The target is a DUF4111 domain-containing protein from Clostridium sp. JN-9, possibly a single domain of it.

Target sequence: MVTIDNATYIILNLCRVLAYVQDGLVLSKKEGGEWGLKNIHRKYQGLIKEALVCYTSDQNMIPNASLAVEYCKYMKNNIGL

Starting nanobody (VHH), numbered sequentially like the target: QVQLQESGGGLVEAGGSLRLSCLGSGLSFSLMSMGWFRQAPGKEREFVASIISTGDVTNYADSVKGRFTISRDNAKNTVYLQMSSLKPEDTAVYYCAGARSKSSTVWGQGTQVTVSS

Predicted complex (target, then binder):
């Protein structure tokens, strides 16, 4: 479940996992978010950007929960889960 | 300790506009991500919009994109929701919310918005 306490980490970690599965890249959370902004479907760019900025500025994001759920399903499908 | 109070709700005709305000009190307002949620009778509370502490990153629910604008004025400890092109389905109690790292979410008491057809 995506909550205020975990949204930033879930969003960025899915970027990291996809980057590893697709390209063999071992990325930090910050690098994962940056990779995601270049590589993930445009509709999720705002969500990823918000997560990245909140992570790097040490604040919790207030997630768009329905978009975050859709993003998680999209990412798991592309990862092969 | 932060407290939030919404204002600006009321009755408005469809197609109209309304501006909600959320006044924060306490020392950490400028450090918080802020957001608006709404809850219509018989429905779950839903995300409307969010804005990070510095004000330069925002996010919106699809149902309000292009019609609603979130903004903040940290000098006044206030977050705004400018609502335009209002529809009857926007009728709800609107709640302001705030969060920062390792803090629990703070909620306001809510302000009623009613959009008549």
């Amino acid at each position: 479940m995506v909550t205020i306490d975990n949204a930033t980490y879930i969003i960025l970690n899915l970027c990291r996992v996809l980057a590893y599965v697709q390209d063999g890249l071992v990325l930090s959370k910050k690098e994962g978010g940056e990779w995601g902004l270049k590589n993930i479907h445009r509709k999720y760019q705002g969500l990823i950007k918000e997560a990245l900025v909140c992570y790097t500025s040490d604040q919790n994001m207030i997630p768009n929960a329905s978009l975050a759920v859709e993003y998680c399903k999209y990412m798991k499908n592309n990862i092969g889960l | 300790q932060v407290q939030l109070q919404e204002s600006g709700g009321g009755l408005v005709e469809a197609g109209g506009s309304l501006r909600l305000s959320c006044l924060g009190s306490g020392l950490s307002f400028s450090l918080m991500s802020m957001g608006w949620f709404r809850q219509a009778p018989g429905k779950e509370r839903e995300f409307v919009a969010s804005i990070i502490s510095t004000g330069d990153v925002t996010n919106y629910a699809d149902s309000v994109k292009g019609r609603f604008t979130i903004s903040r004025d940290n000098a006044k400890n206030t977050v705004y929701l400018q609502m335009s092109s209002l529809k009857p389905e926007d009728t709800a109690v609107y709640y302001c919310a705030g969060a920062r790292s390792k803090s629990s979410t703070v909620w306001g008491q809510g302000t009623q918005v009613t959009v008549s057809s």

All structures, and every gain, loss or lack of change in binding, are computational estimates rather than measurements.

The binder is changed by G35A in CDR1, with no net effect on predicted binding. Binder G35 only grazes target I62, and alanine adds a methyl group there. The variant cannot be placed on the target with confidence, so what that methyl does is unclear. The starting design remains the reference, the best design so far on which each variant is built.

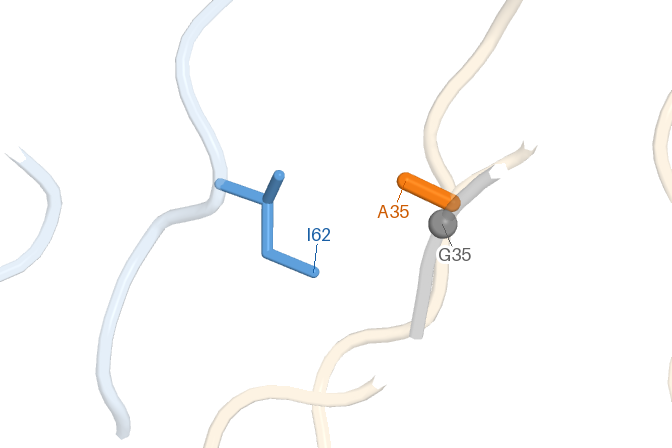
G35A beside target I62, with the old side chain in gray, the new one in orange and target residues in blue. Only one of the repeated predictions is pictured each time, with dashes for its possible hydrogen bonds; the description keeps to bonds found in a majority of the models.

The S50F variant is predicted to bind less avidly than the reference. In CDR2, binder S50 hydrogen-bonds to target E50 and lies against target I62. Phenylalanine has no hydroxyl for that bond and may be too bulky, though there is no reliable model of the complex to show it. Serine stays.

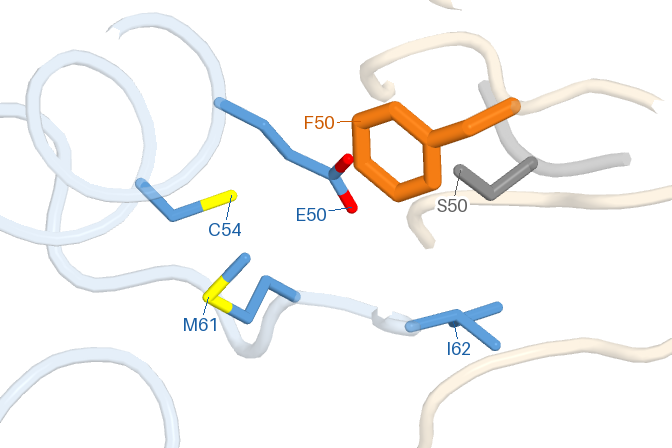
S50F with target E50, C54, M61 and I62.

Following N59K/T105H, the target is expected to be bound less well. Binder N59 in CDR2 hydrogen-bonds to target E50, and binder T105 in CDR3 rests on target I4. Lysine could in principle pair with the glutamate, but both replacements are larger and may not fit. The binding mode is uncertain, and neither substitution is kept.

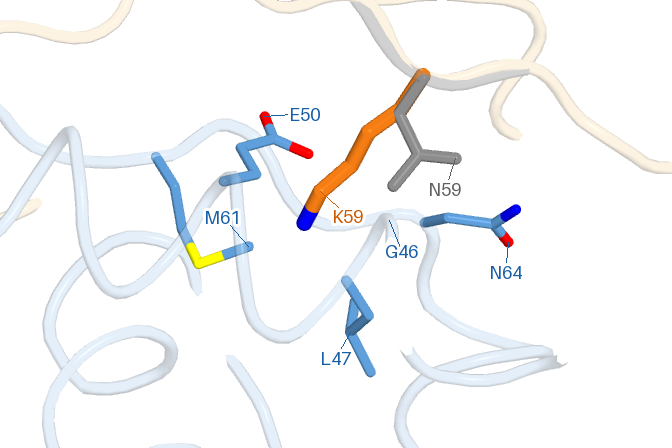
N59K, laid onto the earlier design's pose, near target G46, L47, E50, M61 and N64.

In the S28G/S33G/I52S/S101P variant, predicted recognition of the target is poorer. Binder S33 in CDR1 hydrogen-bonds to target Q59 and the backbone of target N60, and touches target I62. Binder I52 in CDR2 covers target V53, while binder S28 and S101 make little or no contact. Removing the hydroxyl at 33 and the hydrophobic bulk at 52 is a plausible cause, but the substitutions come together and yield no dependable pose. The reference stands.

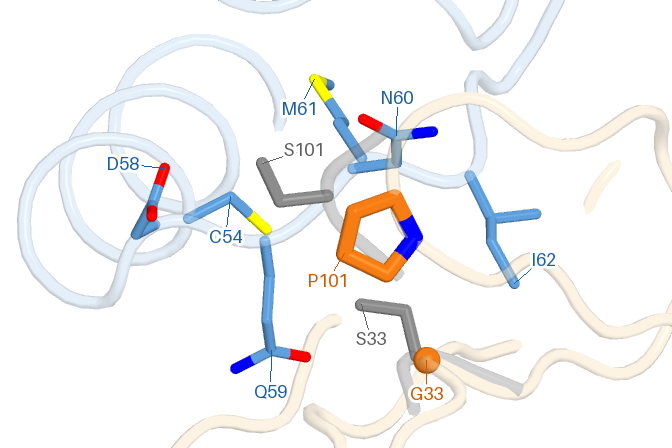
S33G and S101P with target C54, D58, Q59, N60, M61 and I62.

Modelled engagement of the target by the S50H/V57H variant wanes. Binder V57 in CDR2 sits on a target helix, across K49, E50 and V53, and binder S50 hydrogen-bonds to that same E50. Imidazole rings may crowd a surface that compact residues cover well, although the new contacts cannot be established. Both substitutions are dropped.

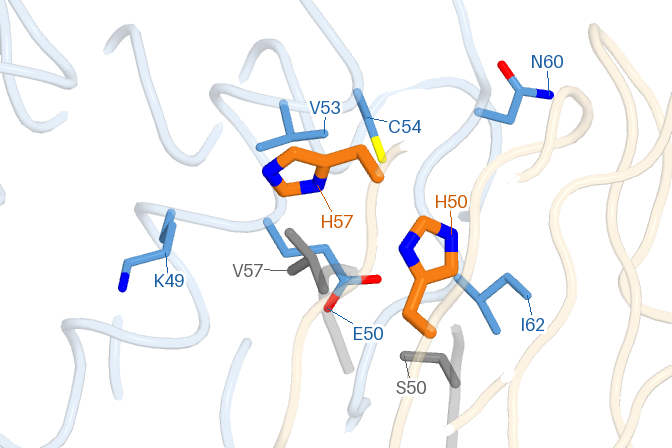
S50H and V57H with target K49, E50, V53, C54, N60 and I62.

The substitutions I52M/V57T impair predicted binding. Both original binder residues touch the hydrophobic V53 of the target. Methionine is longer and more flexible than isoleucine, and threonine swaps one of valine's methyl groups for a hydroxyl. Either could loosen the patch, but the model is too uncertain to say, and the reference is unchanged.

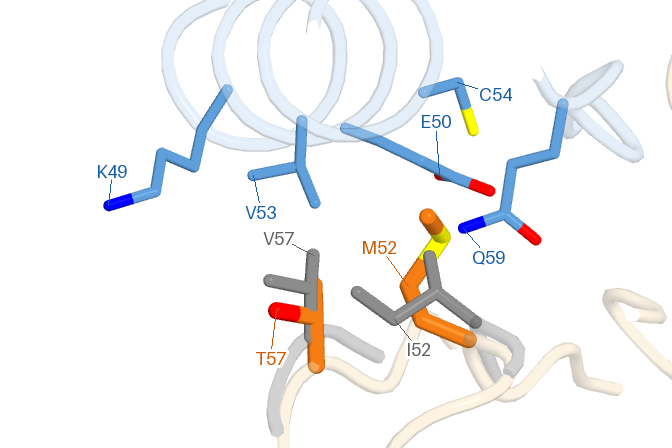
I52M and V57T with target K49, E50, V53, C54 and Q59.

The L31R/I52V variant should, by prediction, bind far more avidly, and it becomes the reference. Binder R31 in CDR1 merely brushes target Q59, as leucine does, and binder V52 keeps the contact with target V53. The gains appear nearby: binder S33 adds a backbone hydrogen bond to target Q59, and binder N59 settles against target G46. A shorter residue at 52 may let the surfaces sit closer, but its effect cannot be separated from the arginine's.

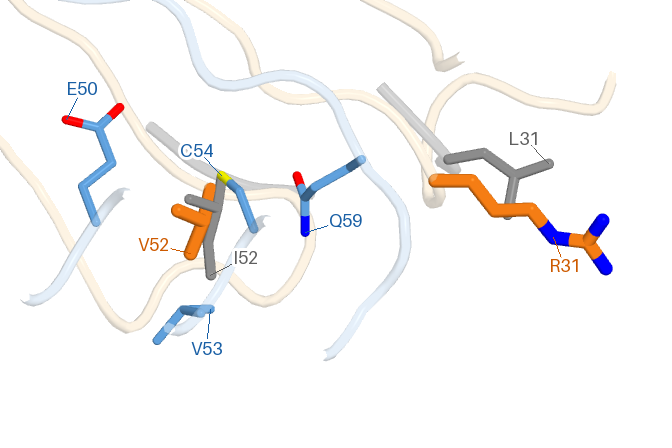
I52V and L31R with target E50, V53, C54 and Q59.

Following S33G/V57T, the target is predicted to be bound far worse, so the pair is discarded. Glycine removes the side chain with which binder S33 reaches target Q59, N60 and I62. Threonine makes binder position 57 more polar where it meets the target helix. No trustworthy complex emerges, and although each substitution also appears in an earlier unfavorable variant, neither is tested alone.

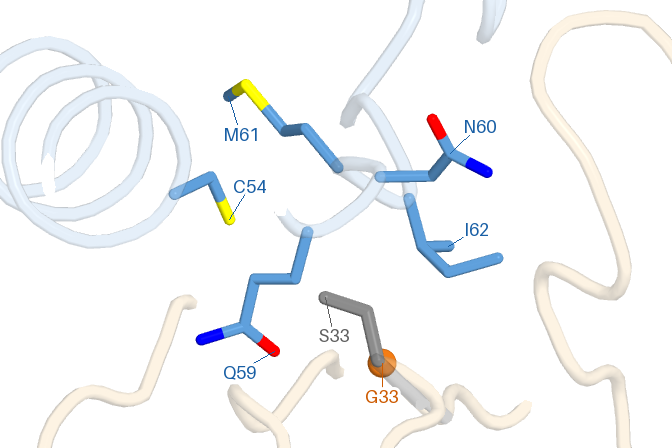
S33G with target C54, Q59, N60, M61 and I62.

In the S101R variant, computed recognition of the target is far better. Binder S101 in CDR3 only skims target N60, whereas arginine lies along target D58 and forms a salt bridge with it. The gain belongs to this one substitution, most likely because a long, positively charged side chain reaches an acidic loop residue that serine leaves unpaired. R101 is carried forward.

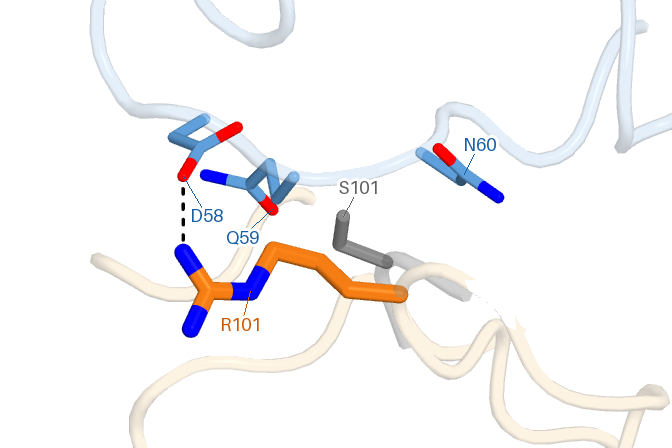
S101R with target D58, Q59 and N60.

Predicted engagement by the S33T/S103R/S104P variant intensifies, and all three substitutions join the reference. Binder T33 keeps the hydrogen bond to the target N60 backbone and the contact with target I62, and it also reaches target M61, presumably through its added methyl. It gives up serine's bonds to target Q59. That glutamine also loses its bond to the binder S53 backbone but gains one to the binder R31 backbone. Binder positions 103 and 104 have no stable contact before or after, though they could affect the shape of CDR3, so threonine cannot take sole credit.

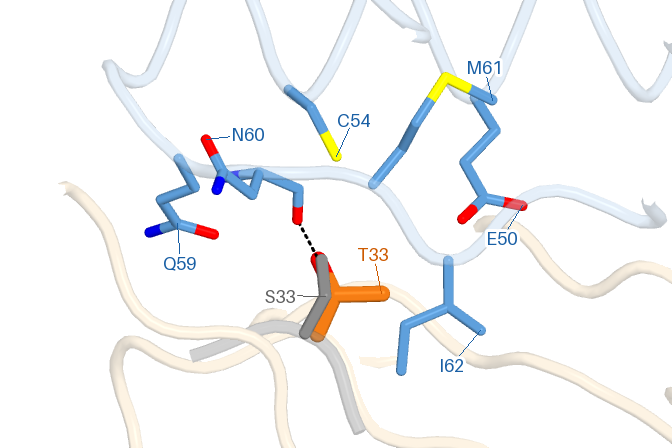
S33T with target E50, C54, Q59, N60, M61 and I62.

The binder is next changed by M32A/S53A/D56S/R100D, which enhances predicted binding and gives a new reference. Binder A53 loses serine's hydrogen bond to target Q59, but binder D100 forms one, replacing arginine's backbone bond to target N60. Binder A32 and S56 come into light contact with target Q59 and V53, respectively. Binder R101 gains a hydrogen bond to target Y9 and a backbone bond to target Q59, while binder A99 loses touch with target N60. CDR3 seems to sit more favorably on the target loop, though no single substitution can be shown to cause this.

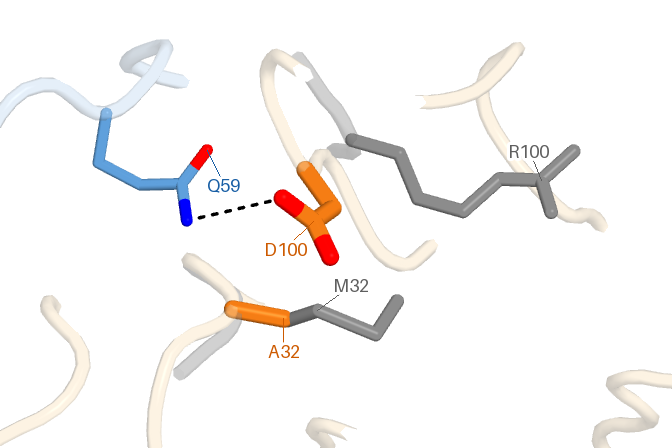
R100D and M32A with target Q59.

The V52L variant is expected to bind far less avidly and is set aside. Leucine retains valine's contacts with target E50 and V53 and extends to target C54, and the binder A53 backbone gains a bond to target Q59. However, binder S50 loses its hydrogen bond to target E50, binder T33 leaves target M61, and the binder R31 backbone releases target Q59. The larger side chain appears to gain contact at its neighbors' expense.

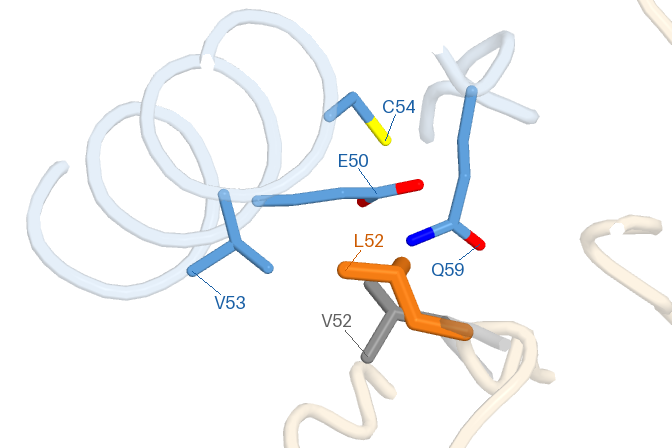
V52L with target E50, V53, C54 and Q59.

Following S50T/V52L/V57S/R101L, modelled binding is far worse, and the reference holds. Leucine at binder position 101 can form neither the salt bridge to target D58 nor the hydrogen bond to target Y9. On the target helix, V57S removes hydrophobic surface, S50T adds bulk near target E50, and V52L is already unfavorable alone. With the placement unresolved, the loss cannot be divided among them.

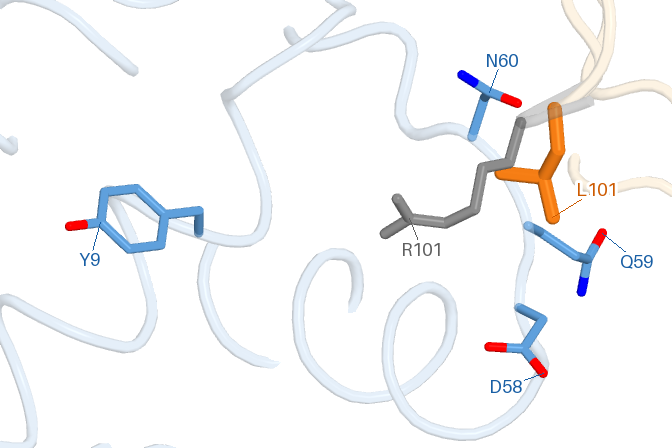
R101L with target Y9, D58, Q59 and N60.

In the V52N variant, predicted recognition is far poorer, so valine stays. Binder V52 nestles against target E50 and V53, whereas asparagine makes only a glancing contact with V53. Target Q59 also loses its hydrogen bonds to binder D100 and to the backbones of binder R31 and R101. Together with V52L, this suggests that the position needs both small size and hydrophobicity, and that its fit affects the neighboring loop contacts.

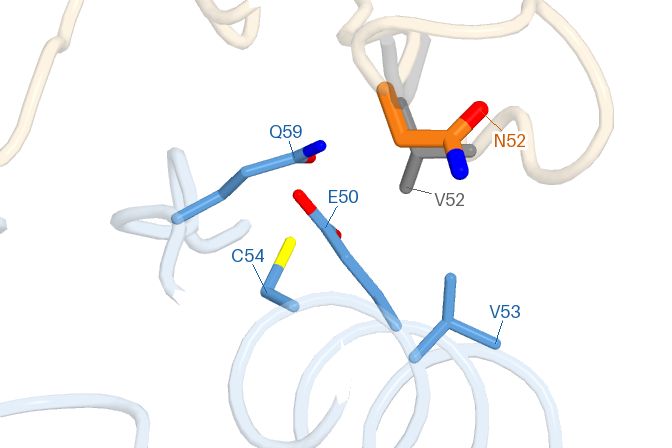
V52N with target E50, V53, C54 and Q59.

Computed engagement by the S50D/V52I/N59I/A99G variant wanes sharply, and nothing is kept. Aspartate at binder position 50 puts a negative charge beside target E50. Isoleucine cannot reproduce the hydrogen bonds from binder N59 to target E50 and the target G46 backbone. Glycine removes the methyl that binder A99 sets against target I62, and V52I restores the larger starting residue. Any of these could contribute, as the complex is not modelled reliably.

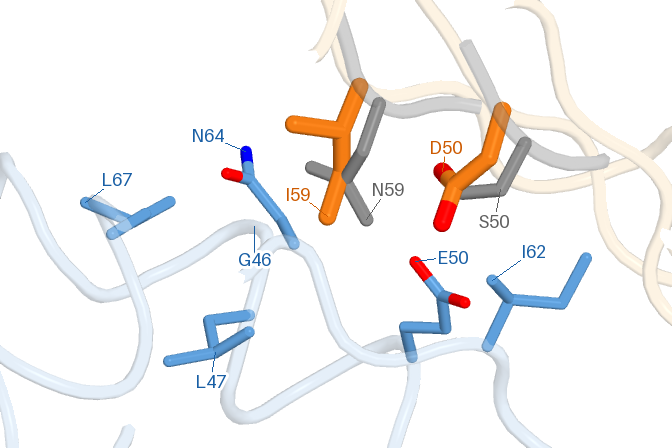
N59I and S50D with target G46, L47, E50, I62, N64 and L67.

The substitutions R31Y/T33I greatly impair predicted binding and are not adopted. Binder Y31 only brushes target Q59, without the backbone hydrogen bond seen with arginine. Binder I33 still touches target M61 and I62 and reaches target E50, but it has no hydroxyl for the target N60 backbone. Binder F47 and S50 also lose contact with target I62, and binder V52 with target E50. Extra bulk at 33 may displace these neighbors, though the tyrosine could share responsibility.

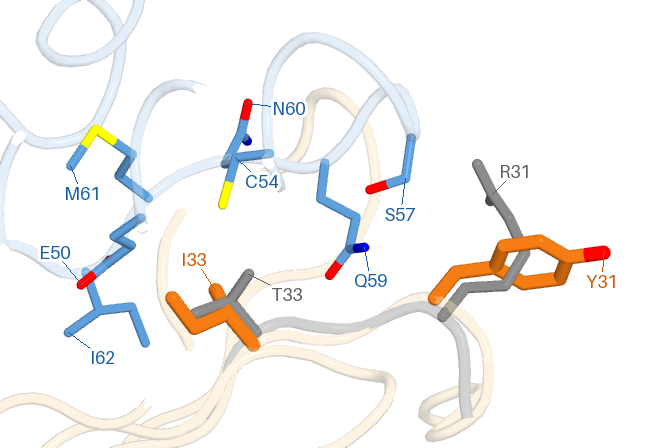
T33I and R31Y with target E50, C54, S57, Q59, N60, M61 and I62.

The best design overall carries L31R/M32A/S33T/I52V/S53A/D56S/R100D/S101R/S103R/S104P. It is predicted to bind far better than the starting nanobody, and its interface is modelled with confidence.

Final sequence: QVQLQESGGGLVEAGGSLRLSCLGSGLSFSRATMGWFRQAPGKEREFVASIVATGSVTNYADSVKGRFTISRDNAKNTVYLQMSSLKPEDTAVYYCAGADRKRPTVWGQGTQVTVSS

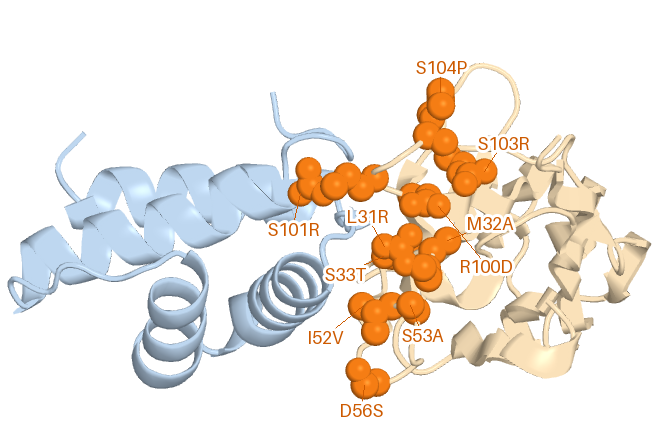
The final complex, with the target in pale blue, the binder in pale orange and side chains that differ from the start as orange spheres.

The predictions favor a binder that grips the target loop from D58 to N64 while fitting closely against the adjacent helix. On the loop, the clearest preference is for arginine at binder position 101, which pairs with target D58 and also reaches target Y9. Target Q59 bonds to binder D100 and the backbones of binder R31 and R101. A small hydroxyl-bearing residue at binder position 33, threonine in the best design, secures the target N60 backbone. Binder T33, S50, A99 and the framework aromatics F37 and F47 surround the hydrophobic target I62, and binder T105 touches target I4.

On the helix, the predictions favor compact valines at binder positions 52 and 57 over target V53, with neutral hydrogen-bond donors, binder S50 and N59, facing target E50. They disfavor a bulky residue at binder position 50, and leucine or asparagine at 52. Evidence from combined substitutions also argues against glycine or isoleucine at binder position 33, polar residues at 57, replacing N59 or R101, and placing an acid next to target E50.